# Designing a minibinder against the sensor kinase pdtaS

The target is the putative sensor histidine kinase pdtaS from Methanosarcina, possibly a single domain of it: MLEAFRESQNRVTSMAIIHEELYKGNEIDTLDFAAYLKKLTSDLLNSYSVQKDNIKLILNLEKTYLGMDTAIPLGIIVNELVSNSLKHAFPDGAKGEIFITLGKVDSFNQDAGISGMEQCINEKRLPFRLVVADNGKGIPEGIDLKNIESLGLQLVDILVDQIDGCVELKRYKGTEFTILFGDSGK

The starting binder has 64 residues: MSEEEVVEKYARKLGIDEVSDPFTYAYLRSYVKAAVRLGNKEFLREIIREFAEQRGVEIDFDDI

Backbone model:
Amino acid sequence: MLEAFRESQNRVTSMAIIHEELYKGNEIDTLDFAAYLKKLTSDLLNSYSVQKDNIKLILNLEKTYLGMDTAIPLGIIVNELVSNSLKHAFPDGAKGEIFITLGKVDSFNQDAGISGMEQCINEKRLPFRLVVADNGKGIPEGIDLKNIESLGLQLVDILVDQIDGCVELKRYKGTEFTILFGDSGK
Amino acid sequence: MSEEEVVEKYARKLGIDEVSDPFTYAYLRSYVKAAVRLGNKEFLREIIREFAEQRGVEIDFDDI
């Protein structure tokens, strides 16, 4: 349980370095998050050299500038979710895809993929959508669910709550996390 | 101890200064706050160990 978390933690200093390198000198608190995700996920895939040959990153990233209070928890979330897919979704050298989508809700069909979060969304202003998905084996439904409440999933829940966002998990033919969020600019 | 006090304690032990290294500090803060909210001391220990290893710092984990 902690082993999967420890492996994703190996990137903590690298995330901060990527963040700093993408800062362009105008605002210390503002990050081009699309560029950040592109670099972070590429570095993650490259660190798993066997998976690099078999797993394709599919990125659909709208340019989005976020403050640190939003960008950092989201970066940690993406690091955890992509690392989990690379380690577990494609056993025995299986081929597959990891999908990451970022943009405003209007850029995606607003009714698609958010119907399960209506209670969380209530009165929140959540103009942005981040999707992290894989088409791998998914989280088994017939297995002891205690392991699905692992530190990685609990960490995602806490970090989404930290940014006052909403998250939904779908398990059909892989794993798909949809996160709706706003940005305070800090 | 508050979440922020825990962050400041370990930032100091790790030599991470918020003014001179704001990005590393912010990532540490986010992870530490999550660990405190989970109430998971092993998770907090692993976070601090990872930061310490990458910075070449020795940390006494007796008070985590």

The site is largely helical. The binder's second helix lies across a hydrophobic stretch of the target, including M15, I72, I76 and I158, while its third helix meets target Q9, V12 and L155. All structures and outcomes here come from computation, and none has been confirmed by experiment.

Each design is compared with the reference, the best design so far, beginning with the starting binder. Changes always refer to binder residues.

## The second and third helices

Problem: Rank A34M with F51W against the reference: which is predicted to bind more strongly?

Solution: The reference, by a wide margin. On the second helix, M34 fills out against target L155, I158 and L159, which alanine only grazes. On the third, W51 gives up phenylalanine's packing on target V12, and binder Y31 and Q54 lose packing too. The larger ring may fit poorly, though either change could be responsible.

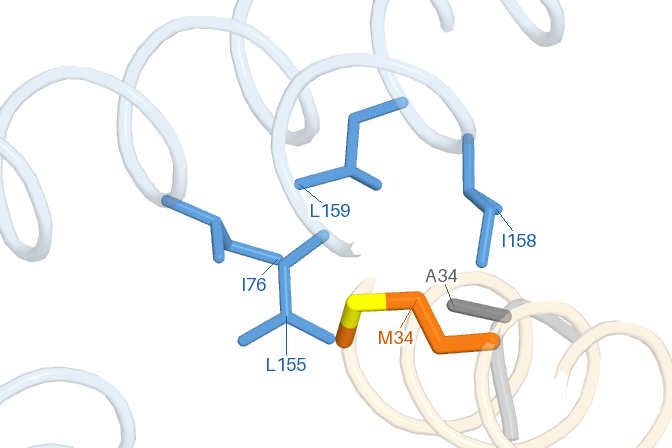
A34M beside target I76, L155, I158 and L159, with the old side chain gray, the new one orange and target residues blue, as in all close-ups. Each close-up shows one of several predicted models, with close polar atoms joined by dashes; a bond that most other predictions lack is treated as absent in the text.

Problem: If S30K and E50H are made, does predicted binding suffer?

Solution: Yes, severely. In the reference, S30 hydrogen-bonds to target Q162 and E50 rests on target Q9 and N10. The variant cannot be placed reliably, so no new contacts are available to explain the loss.

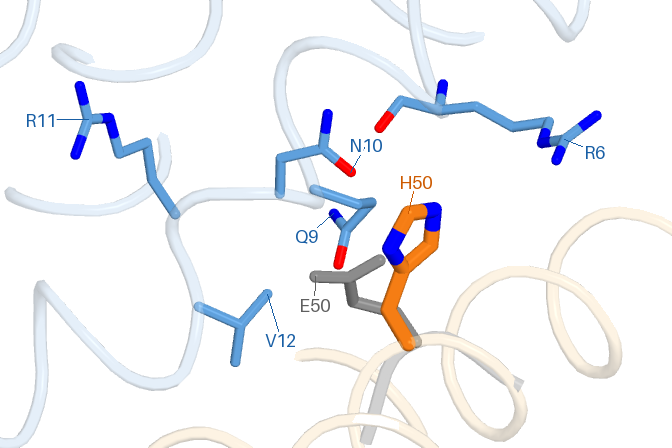
E50H laid onto the reference pose, near target Q9, N10 and V12.

Problem: Is this binder improved by Y31Q, R37K and E50Q?

Solution: It appears not; predicted binding is about the same. Q31 keeps tyrosine's contact with target I76 but loses V12 and M15, and Q50 makes no lasting contact. K37 trades packing on target I158 for a salt bridge with D161. Either the bridge offsets the losses or those contacts matter little.

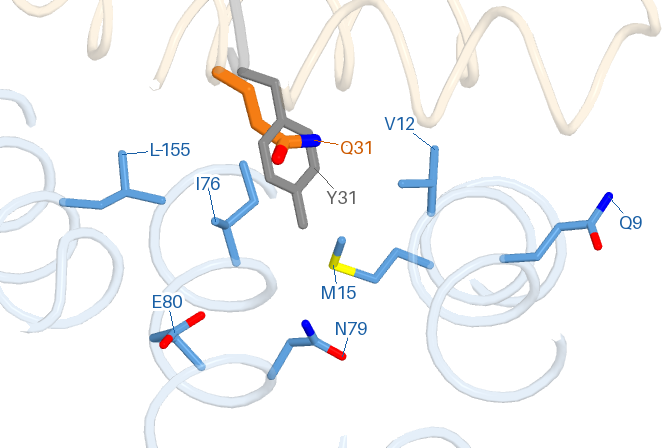
Y31Q among target V12, M15 and I76.

## The two ends of the second helix and their surroundings

Problem: Is the F23L, L38F variant an improvement over the reference?

Solution: No, it is a predicted step backward. Binder F23 touches target H19, E20, Y23, I28 and M68, whereas leucine reaches only H19 and E20. F38 meets target Q154 and I158 just as leucine does. The thinner packing at position 23 is a plausible cause, though it is not isolated.

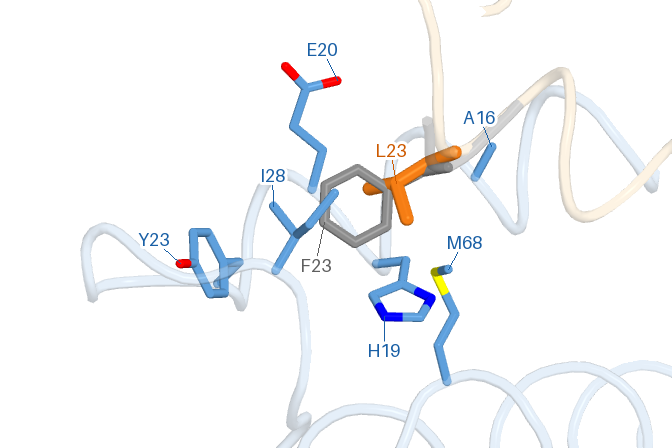
F23L beside target H19, E20, Y23, I28 and M68.

Problem: Is the Y27E, E46D, E50K variant worth synthesizing for tighter binding?

Solution: Probably not; predicted binding looks unchanged. E27 keeps target M15 and I72 but loses tyrosine's other packing and its hydrogen bonds to H19 and Y36. D46 makes no stable contact, and K50 moves onto target S8, near the like charge of R11. Possibly in compensation, binder R29 pairs with target D69, P22 gains target M68, and D21 escapes the like charge of target E20.

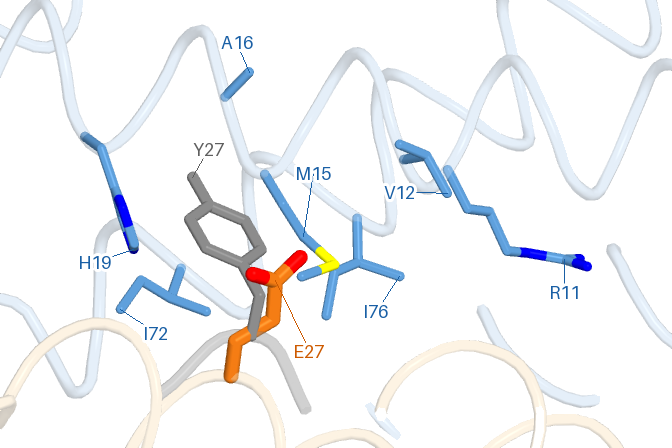
Y27E beside target M15, H19, I72 and I76.

Problem: A quick check on Y31Q with E42G: gain, loss or wash?

Solution: A predicted wash. Q31 again keeps only target I76, and position 42 has no lasting target contact before or after. With no new bridge to compensate, this suggests that tyrosine's packing on V12 and M15 is dispensable.

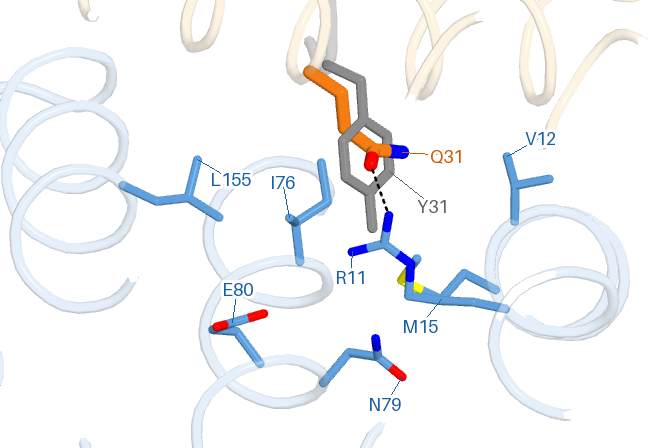
Y31Q with target V12, M15, I76 and L155.

Problem: Which ranks higher in predicted binding, the reference or F23H with L38F and F43I?

Solution: The reference, by far. The more polar H23 gains target A16 but loses the hydrophobic I28 and M68. F38 keeps I158 without Q154, and I43 on the third helix shifts from target L155 to L151. Weaker hydrophobic anchoring at both ends of the site may account for the drop.

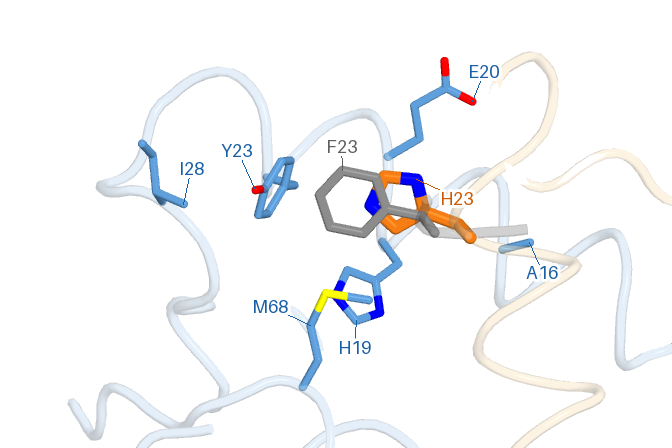
F23H near target A16, H19, E20, Y23, I28 and M68.

## The loops and the helices they join

Problem: Would P22F, N40Y and F51W hurt predicted binding?

Solution: Yes, badly. F22 packs on target M68 and the loop residue Y40 on I148 and L151, where the old residues hardly make contact. But W51 only brushes target V12, while binder F43 loses target L155 and Q54 its packing on T13. Both W51 designs fare poorly, which hints that tryptophan unsettles the third helix.

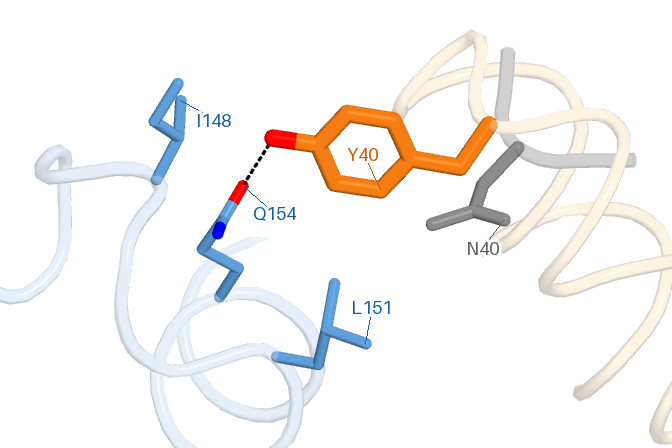
N40Y beside target I148, L151 and Q154.

Problem: Do E18R, F23M and E53R improve this binder?

Solution: It appears so; predicted binding is stronger. Neither glutamate holds a target contact, but R18, in the loop before the second helix, forms a salt bridge with target D69, and R53 hydrogen-bonds to T13. M23 keeps target H19 and M68 and exchanges the ring's other partners for L31, Y36 and I72, perhaps because its flexible chain reaches where a ring cannot. Binder R37 also pairs with target D161, although Y27 loses its bond to H19. The three changes share the credit and carry forward as the new reference.

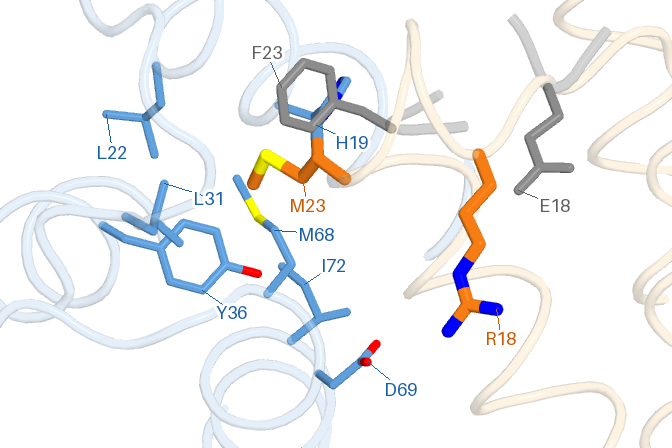
F23M and E18R with target H19, L31, Y36, M68, D69 and I72.

Problem: Does the R18A, Y31D, E42H variant improve on the new reference?

Solution: No, it is a large predicted step backward. The variant has no dependable pose, so any explanation is tentative. Alanine cannot keep R18's bridge to target D69, and aspartate would put a charge where Y31 meets the hydrophobic target I76. E42 has no regular contact to lose.

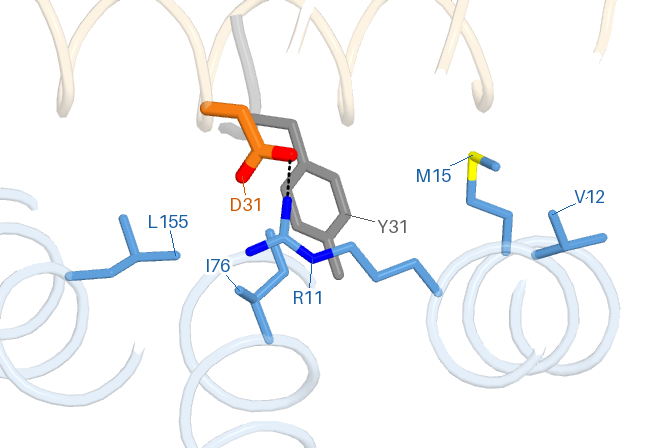
Y31D near target V12, M15, I76 and L155.

## Around the target's F5, I76 and L155

Problem: If tighter binding is the goal, is T24V with F43V and E46Y worth making?

Solution: No, it is predicted to bind worse. V24 loses threonine's hydrogen bond to target H19. In this reference F43 touches target F5, L151 and L155; the smaller valine leaves both leucines and meets L2 and F5. Y46 gains target L2 and R6, where glutamate has no partner. The pose shifts and binder M23 loses target I72, so the new contacts may come at the expense of better ones.

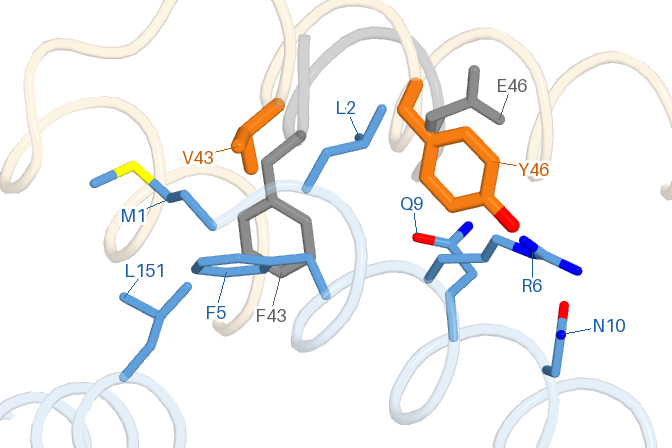
F43V and E46Y near target L2, F5, R6 and L151.

Problem: Are D21N, Y31H and R37D together a gain, a loss or a wash?

Solution: A large predicted loss. N21 loses only a glancing contact with target H19, and H31 still meets I76. D37 stays on target I158, but a negative side chain cannot keep arginine's bridge to D161 and may repel it. Binder M23, E50 and F51 also lose packing, so the charge reversal is only one suspect.

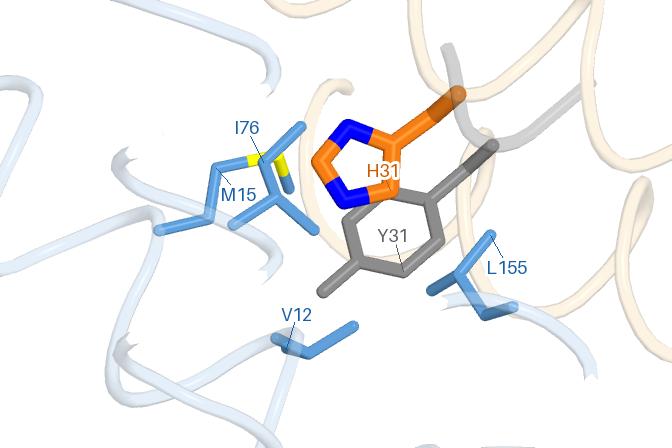
Y31H beside target V12, M15, I76 and L155.

Problem: Rank P22R, R37L and F43Y against the reference: which is expected to bind better?

Solution: The reference, by a long way. R22 trades proline's contact with target Y23 for M68 and a salt bridge to D29. However, L37 keeps target I158 without the D161 bridge, and Y43 loses L155, perhaps because its hydroxyl suits that hydrophobic spot poorly. Binder M23 also slips off target Y36 and I72.

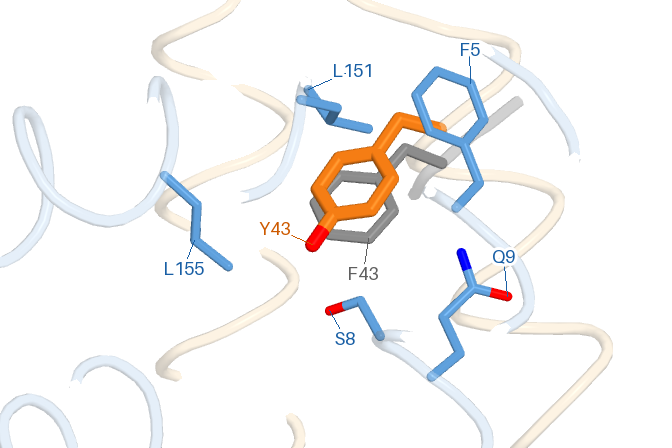
F43Y among target F5, L151 and L155.

## Around the target's Y36 and I72

Problem: If Y27F and R29Y are made, is binding expected to suffer?

Solution: Yes, predicted binding weakens. F27 keeps target M15, I72 and I76 but has no hydroxyl for Y36. Y29 only skims target Q162 and lacks arginine's charge near D69. Binder M23 again loses target Y36 and I72. The earlier Y27E design loses the same hydrogen bond and holds level, so that bond alone may not explain this result.

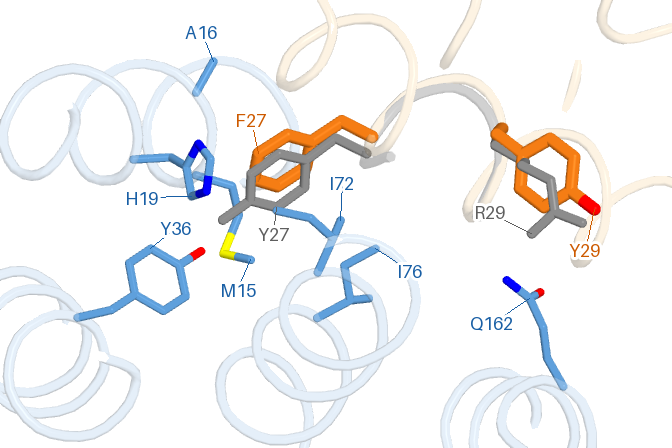
Y27F and R29Y near target M15, Y36, I72, I76 and Q162.

Problem: Is the binder improved by A26Y and Q54L?

Solution: It appears so; predicted binding strengthens. A26 touches only target I72, whereas tyrosine also spreads over D29, M68 and D69 and hydrogen-bonds to D29. Binder R18 now pairs with target D29, and V19 and S30 pack on target I28 and P73. L54 gives up glutamine's packing and hydrogen bonds at target V12 and T13, scarcely reaching A16. Tyrosine therefore seems the likelier contributor, though neither change is tested alone. Both are kept.

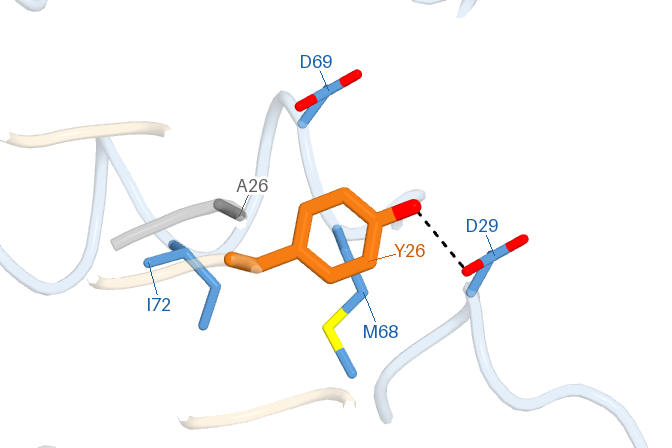
A26Y against target D29, M68, D69 and I72.

## The whole interface

The best design carries E18R, F23M, A26Y, E53R and Q54L. Its modelled interface is confident, and it is predicted to bind far better than the start: MSEEEVVEKYARKLGIDRVSDPMTYYYLRSYVKAAVRLGNKEFLREIIREFARLRGVEIDFDDI

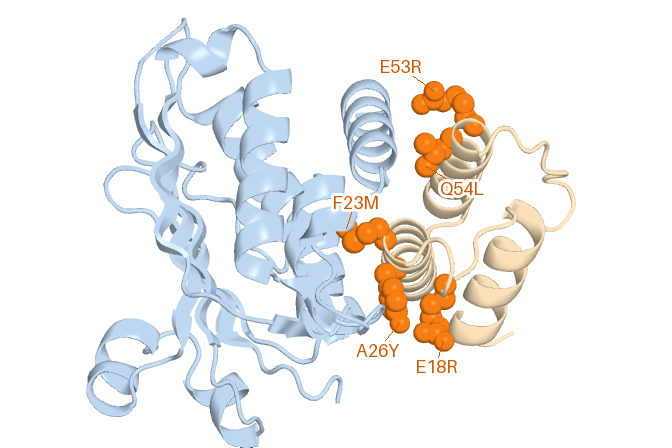
The final complex, with the target pale blue, the binder pale orange and the side chains that differ from the start as orange spheres.

The predictions favor an interface carried by the binder's second helix. Methionine at 23 and tyrosines at 26 and 27 cover the hydrophobic patch around target M68 and I72, with the hydroxyls bonding to target D29 and Y36. Positive side chains suit the acidic rim: binder R18, R29 and R37 pair with target D29, D69 and D161, respectively. Binder A34, L38 and F43 cover target L159, I158 and the L151/L155 pair. Position 31, over target I76, accepts tyrosine or glutamine, at least in the starting binder.

The predictions disfavor designs with tryptophan at 51, phenylalanine at 38, leucine or histidine at 23, aspartate or histidine at 31, no positive charge at 37, or isoleucine, valine or tyrosine in place of F43. Each of these comes with other changes, so they are cautions about combinations more than verdicts on single residues.